The target is a glutathione S-transferase-like protein from Gammaproteobacteria, with this sequence: MSNLFQNLTTQSVTLYYSPTCGYCYRVLNAIEAMNLKIATENIRFNNEARVELYKGGGKTQVPALRIKDAEGKIHWMYESLDIIEFLETQFTSPTA

The starting design is a 64-residue minibinder: SNAFFDFSGFSDRELHAVNAIVDAGVEYGYTKERIRRLLRRRGFSPEKQDFVVRFYERVLKLKQ

The predicted pose of the binder on its target:
């Protein structure tokens, strides 16, 4: 498991969100505060993204983070606080 | 921009209600007054009603 997320870049992840979802703004605001450039998909106005999200977890729950690991395998992470912690750990936690 | 909408003062139950009301508003074209009325019926304070109405206005602009 730990080596699945080694060497990730911000290009390895995509945030699936809806502009009507307040939980999604917790994640979007955190991304901005961390100065990350994360690709996003607005599932309210992009049917292909909504279908992909549904295929991944059997539901269209947002926010969701699509993670492509080093082997090209797709993982889905849910829950705004878990997503924020993951992004912070992966991309903003320089060893002091 | 979306970065100005800080929902930290909302409980999870409140956010669930806001998400449902705003999504229905976008889907069915609710006026801002109807959004406020639905929030008031759910017991949101006038301050939270104002916040969510402004949020809804911003969401509608994203469609354009």
């Amino acid at each position: 498991m730990s080596n699945l997320f080694q060497n990730l870049t911000t290009q390895s992840v995509t945030l699936y969100y809806s502009p009507t979802c307040g939980y999604c703004y917790r994640v979007l605001n955190a991304i901005e505060a961390m100065n990350l450039k994360i690709a996003t998909e607005n599932i309210r106005f992009n049917n292909e993204a909504r279908v992909e999200l549904y295929k991944g977890g059997g539901k269209t729950q947002v926010p969701a983070l699509r993670i492509k690991d080093a082997e090209g395998k797709i993982h889905w992470m849910y829950e705004s606080l878990d997503i924020i912690e993951f992004l912070e750990t992966q991309f903003t936690s320089p060893t002091a | 921009s979306n970065a100005f909408f800080d929902f930290s003062g909302f409980s999870d139950r409140e956010l669930h209600a806001v998400n449902a009301i705003v999504d229905a508003g976008v889907e069915y074209g609710y006026t801002k007054e109807r959004i406020r009325r639905l929030l008031r019926r759910r017991g949101f304070s006038p301050e939270k009603q104002d916040f969510v109405v402004r949020f809804y206005e911003r969401v509608l602009k994203l469609k354009q």

The site on the target comprises the loop residues P19, T20 and C21 and the helical residues G22, Y23, Y25, R26, L28, N29 and E32. Strand residues Y17 and N42 and loop residues R44 and F45 complete it. All structures and binding outcomes described here are computed predictions, not measurements. Each step is made on, and compared with, the best design so far, called the reference. The first reference is the starting design, which cannot be placed reliably on the target.

## Step 1: N2Y

For N2Y, predicted binding to the target is steady. An aromatic ring replaces a small amide in the binder's N-terminal loop, but neither version docks convincingly, so there are no contacts to compare. N2 stays.

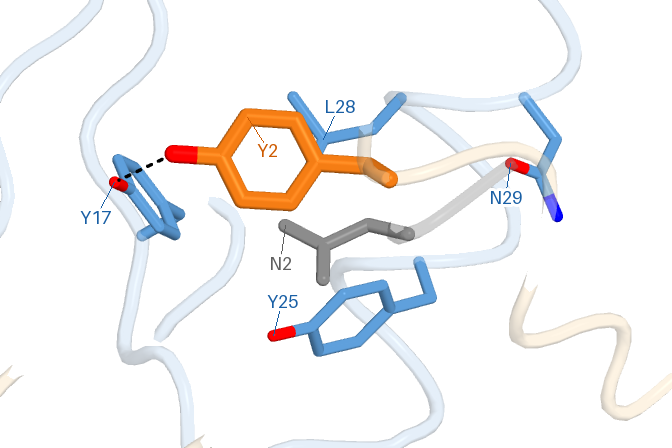
N2Y is shown with the old side chain in gray, the new one in orange and target residues Y17, Y25, L28 and N29 in blue. Dashes in these pictures mark polar contacts in a single prediction; the description keeps to bonds found in a majority of the models.

## Step 2: H16D

The H16D mutant is classed as affinity-enhancing in the prediction. The binder now takes a defined pose, in which D16 on helix 1 hydrogen-bonds to target Y23. A carboxylate is a good acceptor for a tyrosine hydroxyl, which may help fix the helix in place. H16D is carried forward.

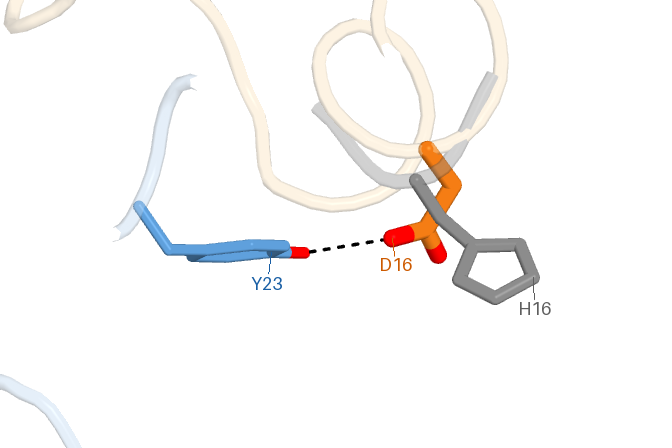
H16D is shown beside target Y23.

## Step 3: V59M

Following V59M, computed affinity decreases relative to the reference. V59, on binder helix 3, rests against target P19, whereas the methionine variant has no dependable placement. The longer side chain may crowd the rigid proline ring. V59 stays.

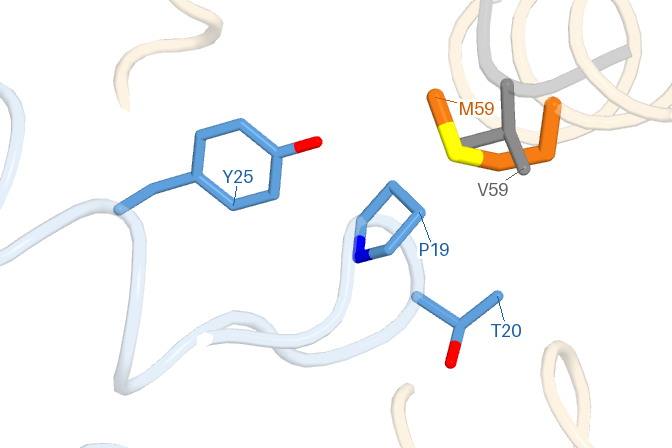
V59M is shown with target P19, T20 and Y25.

## Step 4: D16G

With D16G, the binder is predicted to grip the target less well. Glycine removes the side chain that hydrogen-bonds to target Y23, and the pose becomes uncertain. Both the missing bond and glycine's tendency to loosen helices could contribute. D16 is kept.

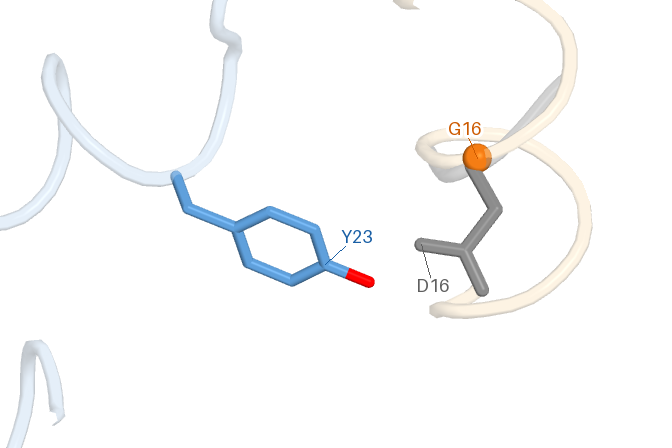
D16G is shown next to target Y23.

## Step 5: L15I

For L15I, modelled binding is higher. L15 on binder helix 1 contacts target Y23, while I15 also reaches target G22. Elsewhere, binder F4 gains packing against target Y25, and binder D16 against target Y23. Glycine leaves a hollow in a helix surface, and isoleucine, which branches close to the backbone, plausibly fits it better. L15I joins the reference.

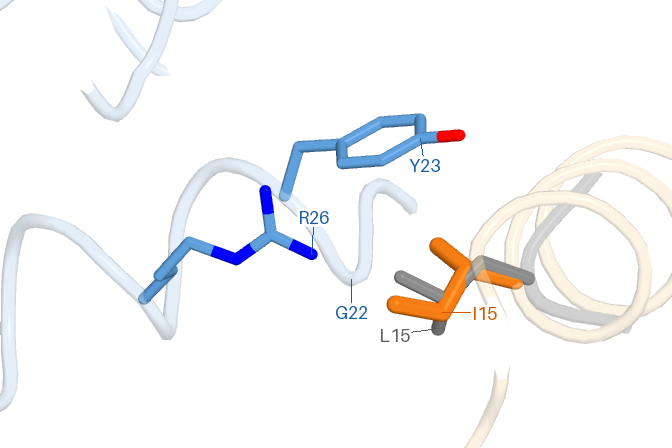
L15I is shown with target G22, Y23 and R26.

## Step 6: I15V

The prediction classes I15V as affinity-reducing. V15 still meets target G22 and Y23, but binder F4 loses its packing against target Y25 and L28. Valine keeps the branching and is one carbon smaller, so side-chain reach may also influence how the binder sits. I15 stays.

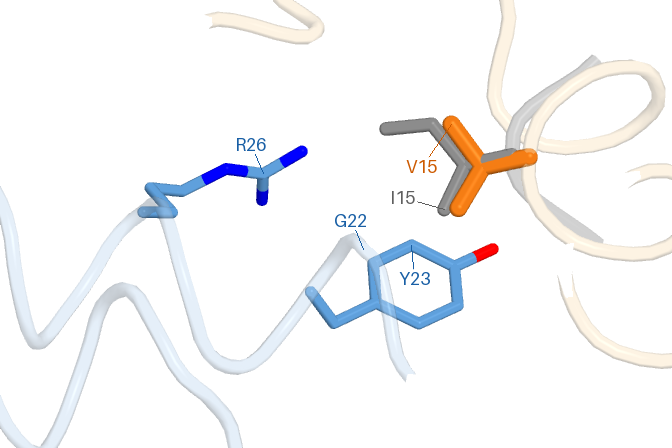
I15V is shown facing target G22, Y23 and R26.

## Step 7: F4H and D12W

Following F4H and D12W together, predicted affinity decreases sharply. In the reference, binder loop residue F4 lies against target Y25, L28 and E32. D12 on helix 1 packs against target Y23, shares a backbone hydrogen bond with it and forms a salt bridge with target R26. The variant cannot be docked with confidence. Histidine is more polar than phenylalanine, and tryptophan is bulky and uncharged, so either change could be responsible. Neither is kept.

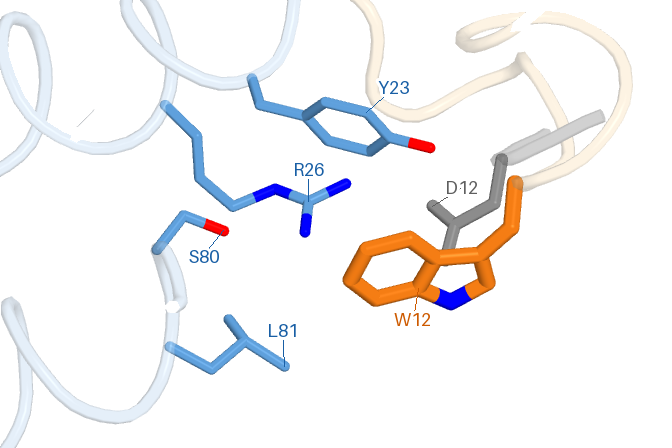
D12W is shown with target Y23, R26, S80 and L81.

## Step 8: V59A

With V59A, the binder is expected to grip the target better. In the current reference V59 only grazes target P19, T20 and F45, whereas A59 packs against P19. Binder V26 gains contact with target T20 and binder F55 with target C21, although binder F4 leaves target E32. Together with the methionine result, this suggests that a small side chain lets helix 3 settle closer to the target loop. V59A is carried forward.

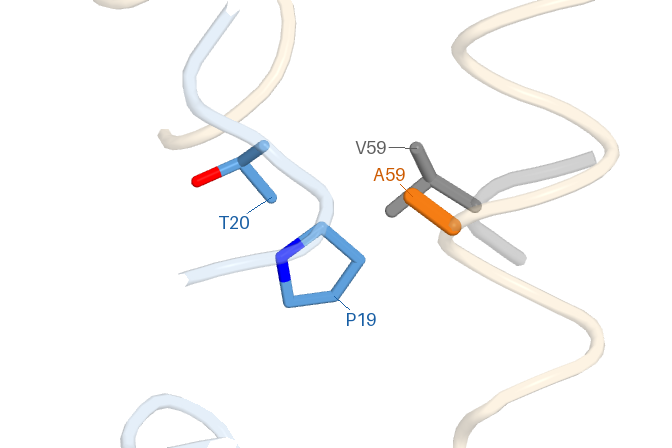
V59A is shown beside target P19 and T20.

## Step 9: F10W

For F10W, computed binding is about level. Binder loop residue F10 makes no consistent contact with the target, and W10 only brushes target R26, so the larger ring appears to add little. F10 stays.

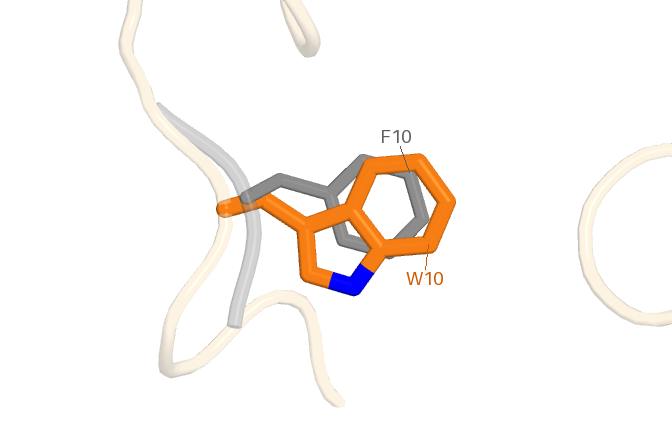
F10W is shown with no target residue close enough to draw.

## Step 10: I15L

The I15L mutant, which restores the starting residue, is predicted to be affinity-reducing. Both side chains lie against target G22 and Y23, so these contacts do not explain the difference. The result agrees with step 5 and suggests a preference for the shape of isoleucine, which is kept.

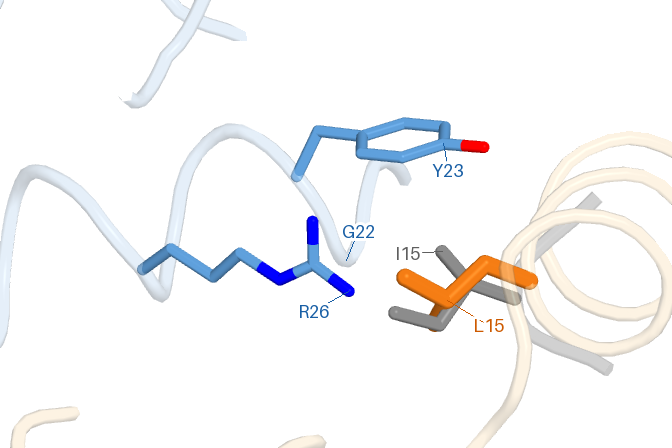
I15L is shown with target G22, Y23 and R26.

## Step 11: S1T and I15R

After S1T and I15R, modelled affinity falls far below that of the reference. S1, at the binder's N terminus, only skims target L28 and E32, while I15 packs against target G22 and Y23. The variant has no reliable pose. A long, positive side chain in a packed position near target R26 is the likelier cause, but neither change is tested alone. Both are dropped.

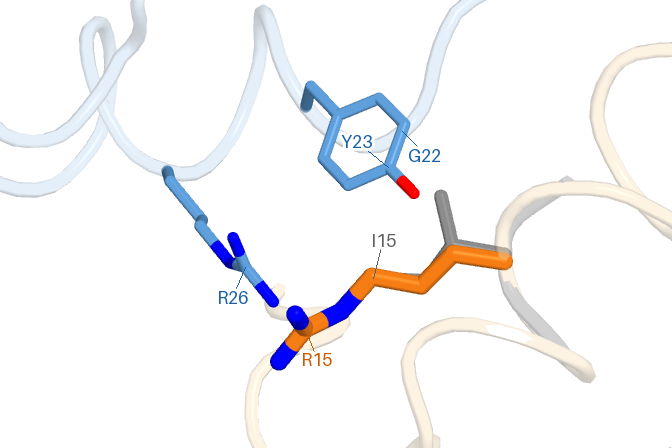
I15R is shown with target G22, Y23 and R26, with the variant laid onto the earlier design's pose.

## Step 12: F55W and R58N

With F55W and R58N, both on helix 3, the binder's predicted grip improves. W55 retains the packing of F55 against target P19, T20, C21 and Y25, extends it to G22 and hydrogen-bonds to the P19 backbone. R58 has no lasting target contact, and N58 just grazes target Y25. The indole offers more surface and an NH donor, a plausible source of the gain, although the two changes are not separated. Both are carried forward.

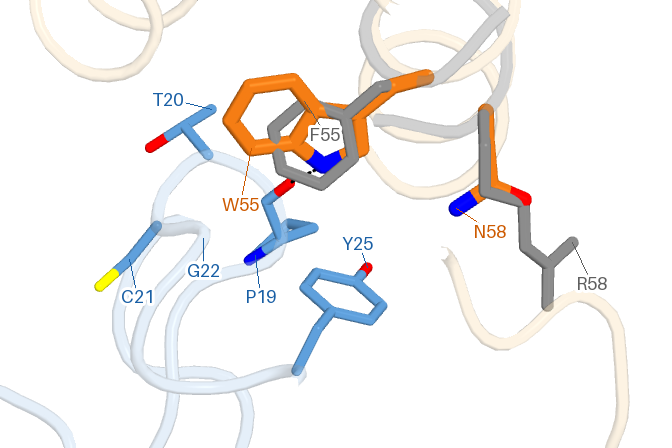
F55W and R58N are shown with target P19, T20, C21, G22 and Y25.

## Step 13: D23P

For D23P, predicted binding is much lower. D23 on binder helix 1 hydrogen-bonds to target T20 and forms a salt bridge with target R44, while the proline variant has no trustworthy placement. Proline's side chain can make neither interaction and probably distorts the helix too. D23 stays.

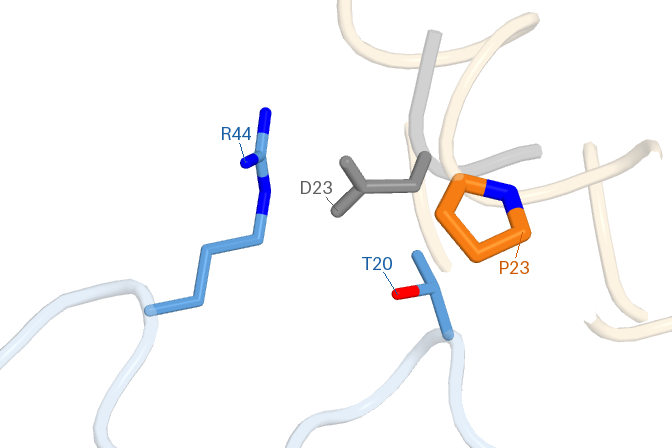
D23P is shown with target T20 and R44.

## Step 14: D23Q

The D23Q mutant is computed to be affinity-reducing. Q23 packs against target T20 and hydrogen-bonds to its backbone, but the salt bridge with target R44 is gone, and binder L62 loses contact with target F45. Glutamine suits a helix, so this milder loss suggests that the negative charge matters in itself. D23 is kept.

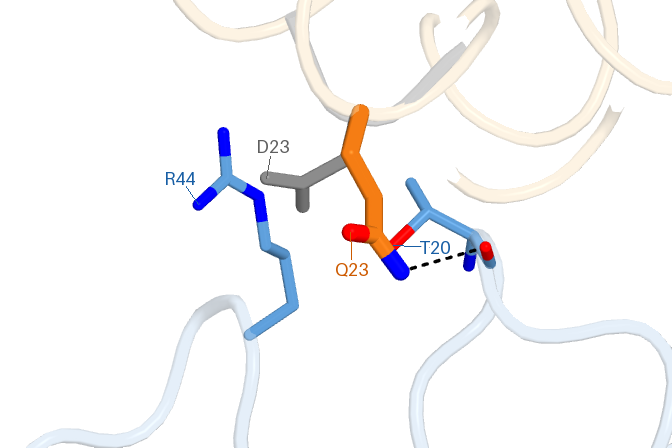
D23Q is shown beside target T20 and R44.

## Step 15: Q49I

Following Q49I, predicted affinity is maintained. Neither residue at this position on binder helix 3 engages the target consistently, so the added hydrophobic surface apparently finds no partner there. Q49 stays.

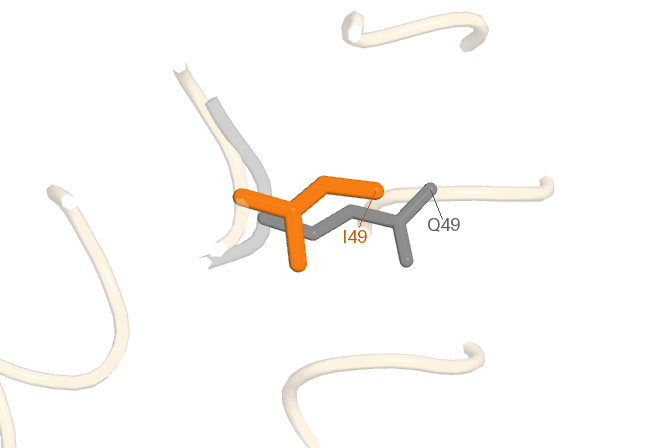
Q49I is shown with no target residue near enough to appear.

## Step 16: N19D

With N19D, the modelled grip on the target is about the same. Either residue on binder helix 1 packs against target C21 and hydrogen-bonds to the backbone of target G22, though in the variant binder L62 loses contact with target F45. Size and hydrogen bonding seem to matter more here than charge. N19 stays.

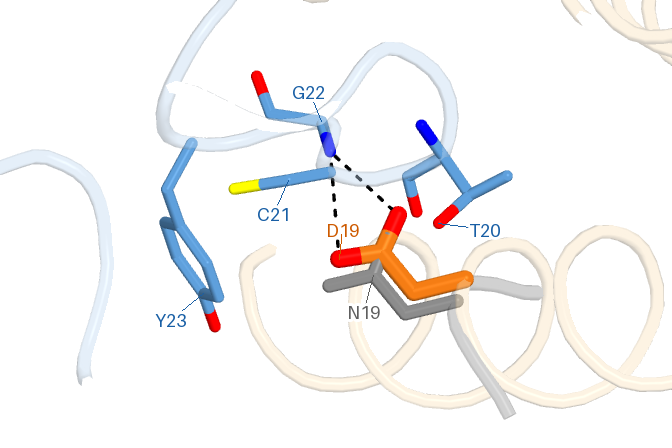
N19D is shown with target T20, C21, G22 and Y23.

## The final design

The best design of the series carries L15I, H16D, F55W, R58N and V59A. It has a confidently modelled interface and is predicted to bind far better than the start.

Its sequence is: SNAFFDFSGFSDREIDAVNAIVDAGVEYGYTKERIRRLLRRRGFSPEKQDFVVRWYENALKLKQ

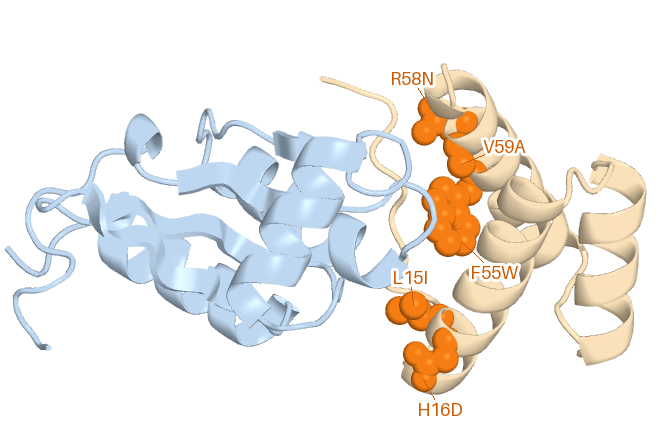
The whole final complex is shown with the target in pale blue, the binder in pale orange and the side chains that differ from the start as orange spheres.

## What the target wants from a binder

The predictions favor an acidic face on binder helix 1, with D12 paired with target R26, D16 bonded to target Y23, and D23 and E27 paired with target R44. Within this face they prefer isoleucine at position 15, against target G22 and Y23, and accept asparagine or aspartate at 19. On helix 3 they favor a small alanine at 59, against target P19, and tryptophan at 55, tested only alongside N58, across the target's P19 to G22 stretch and Y25.

Packing completes the modelled interface. Binder F4, F5 and F7 together cover target G22, Y25 and L28, while binder V22, V26, L62 and K63 cover target P19, T20 and F45, though none of these binder positions is varied alone. The changes tried at binder positions 2, 10 and 49 make little difference.

The predictions disfavor glycine or histidine at binder position 16, proline or neutral glutamine at 23, leucine or valine at 15, and larger side chains at 59. They also argue against arginine at 15, histidine at 4 and tryptophan at 12, although that evidence comes only from paired changes.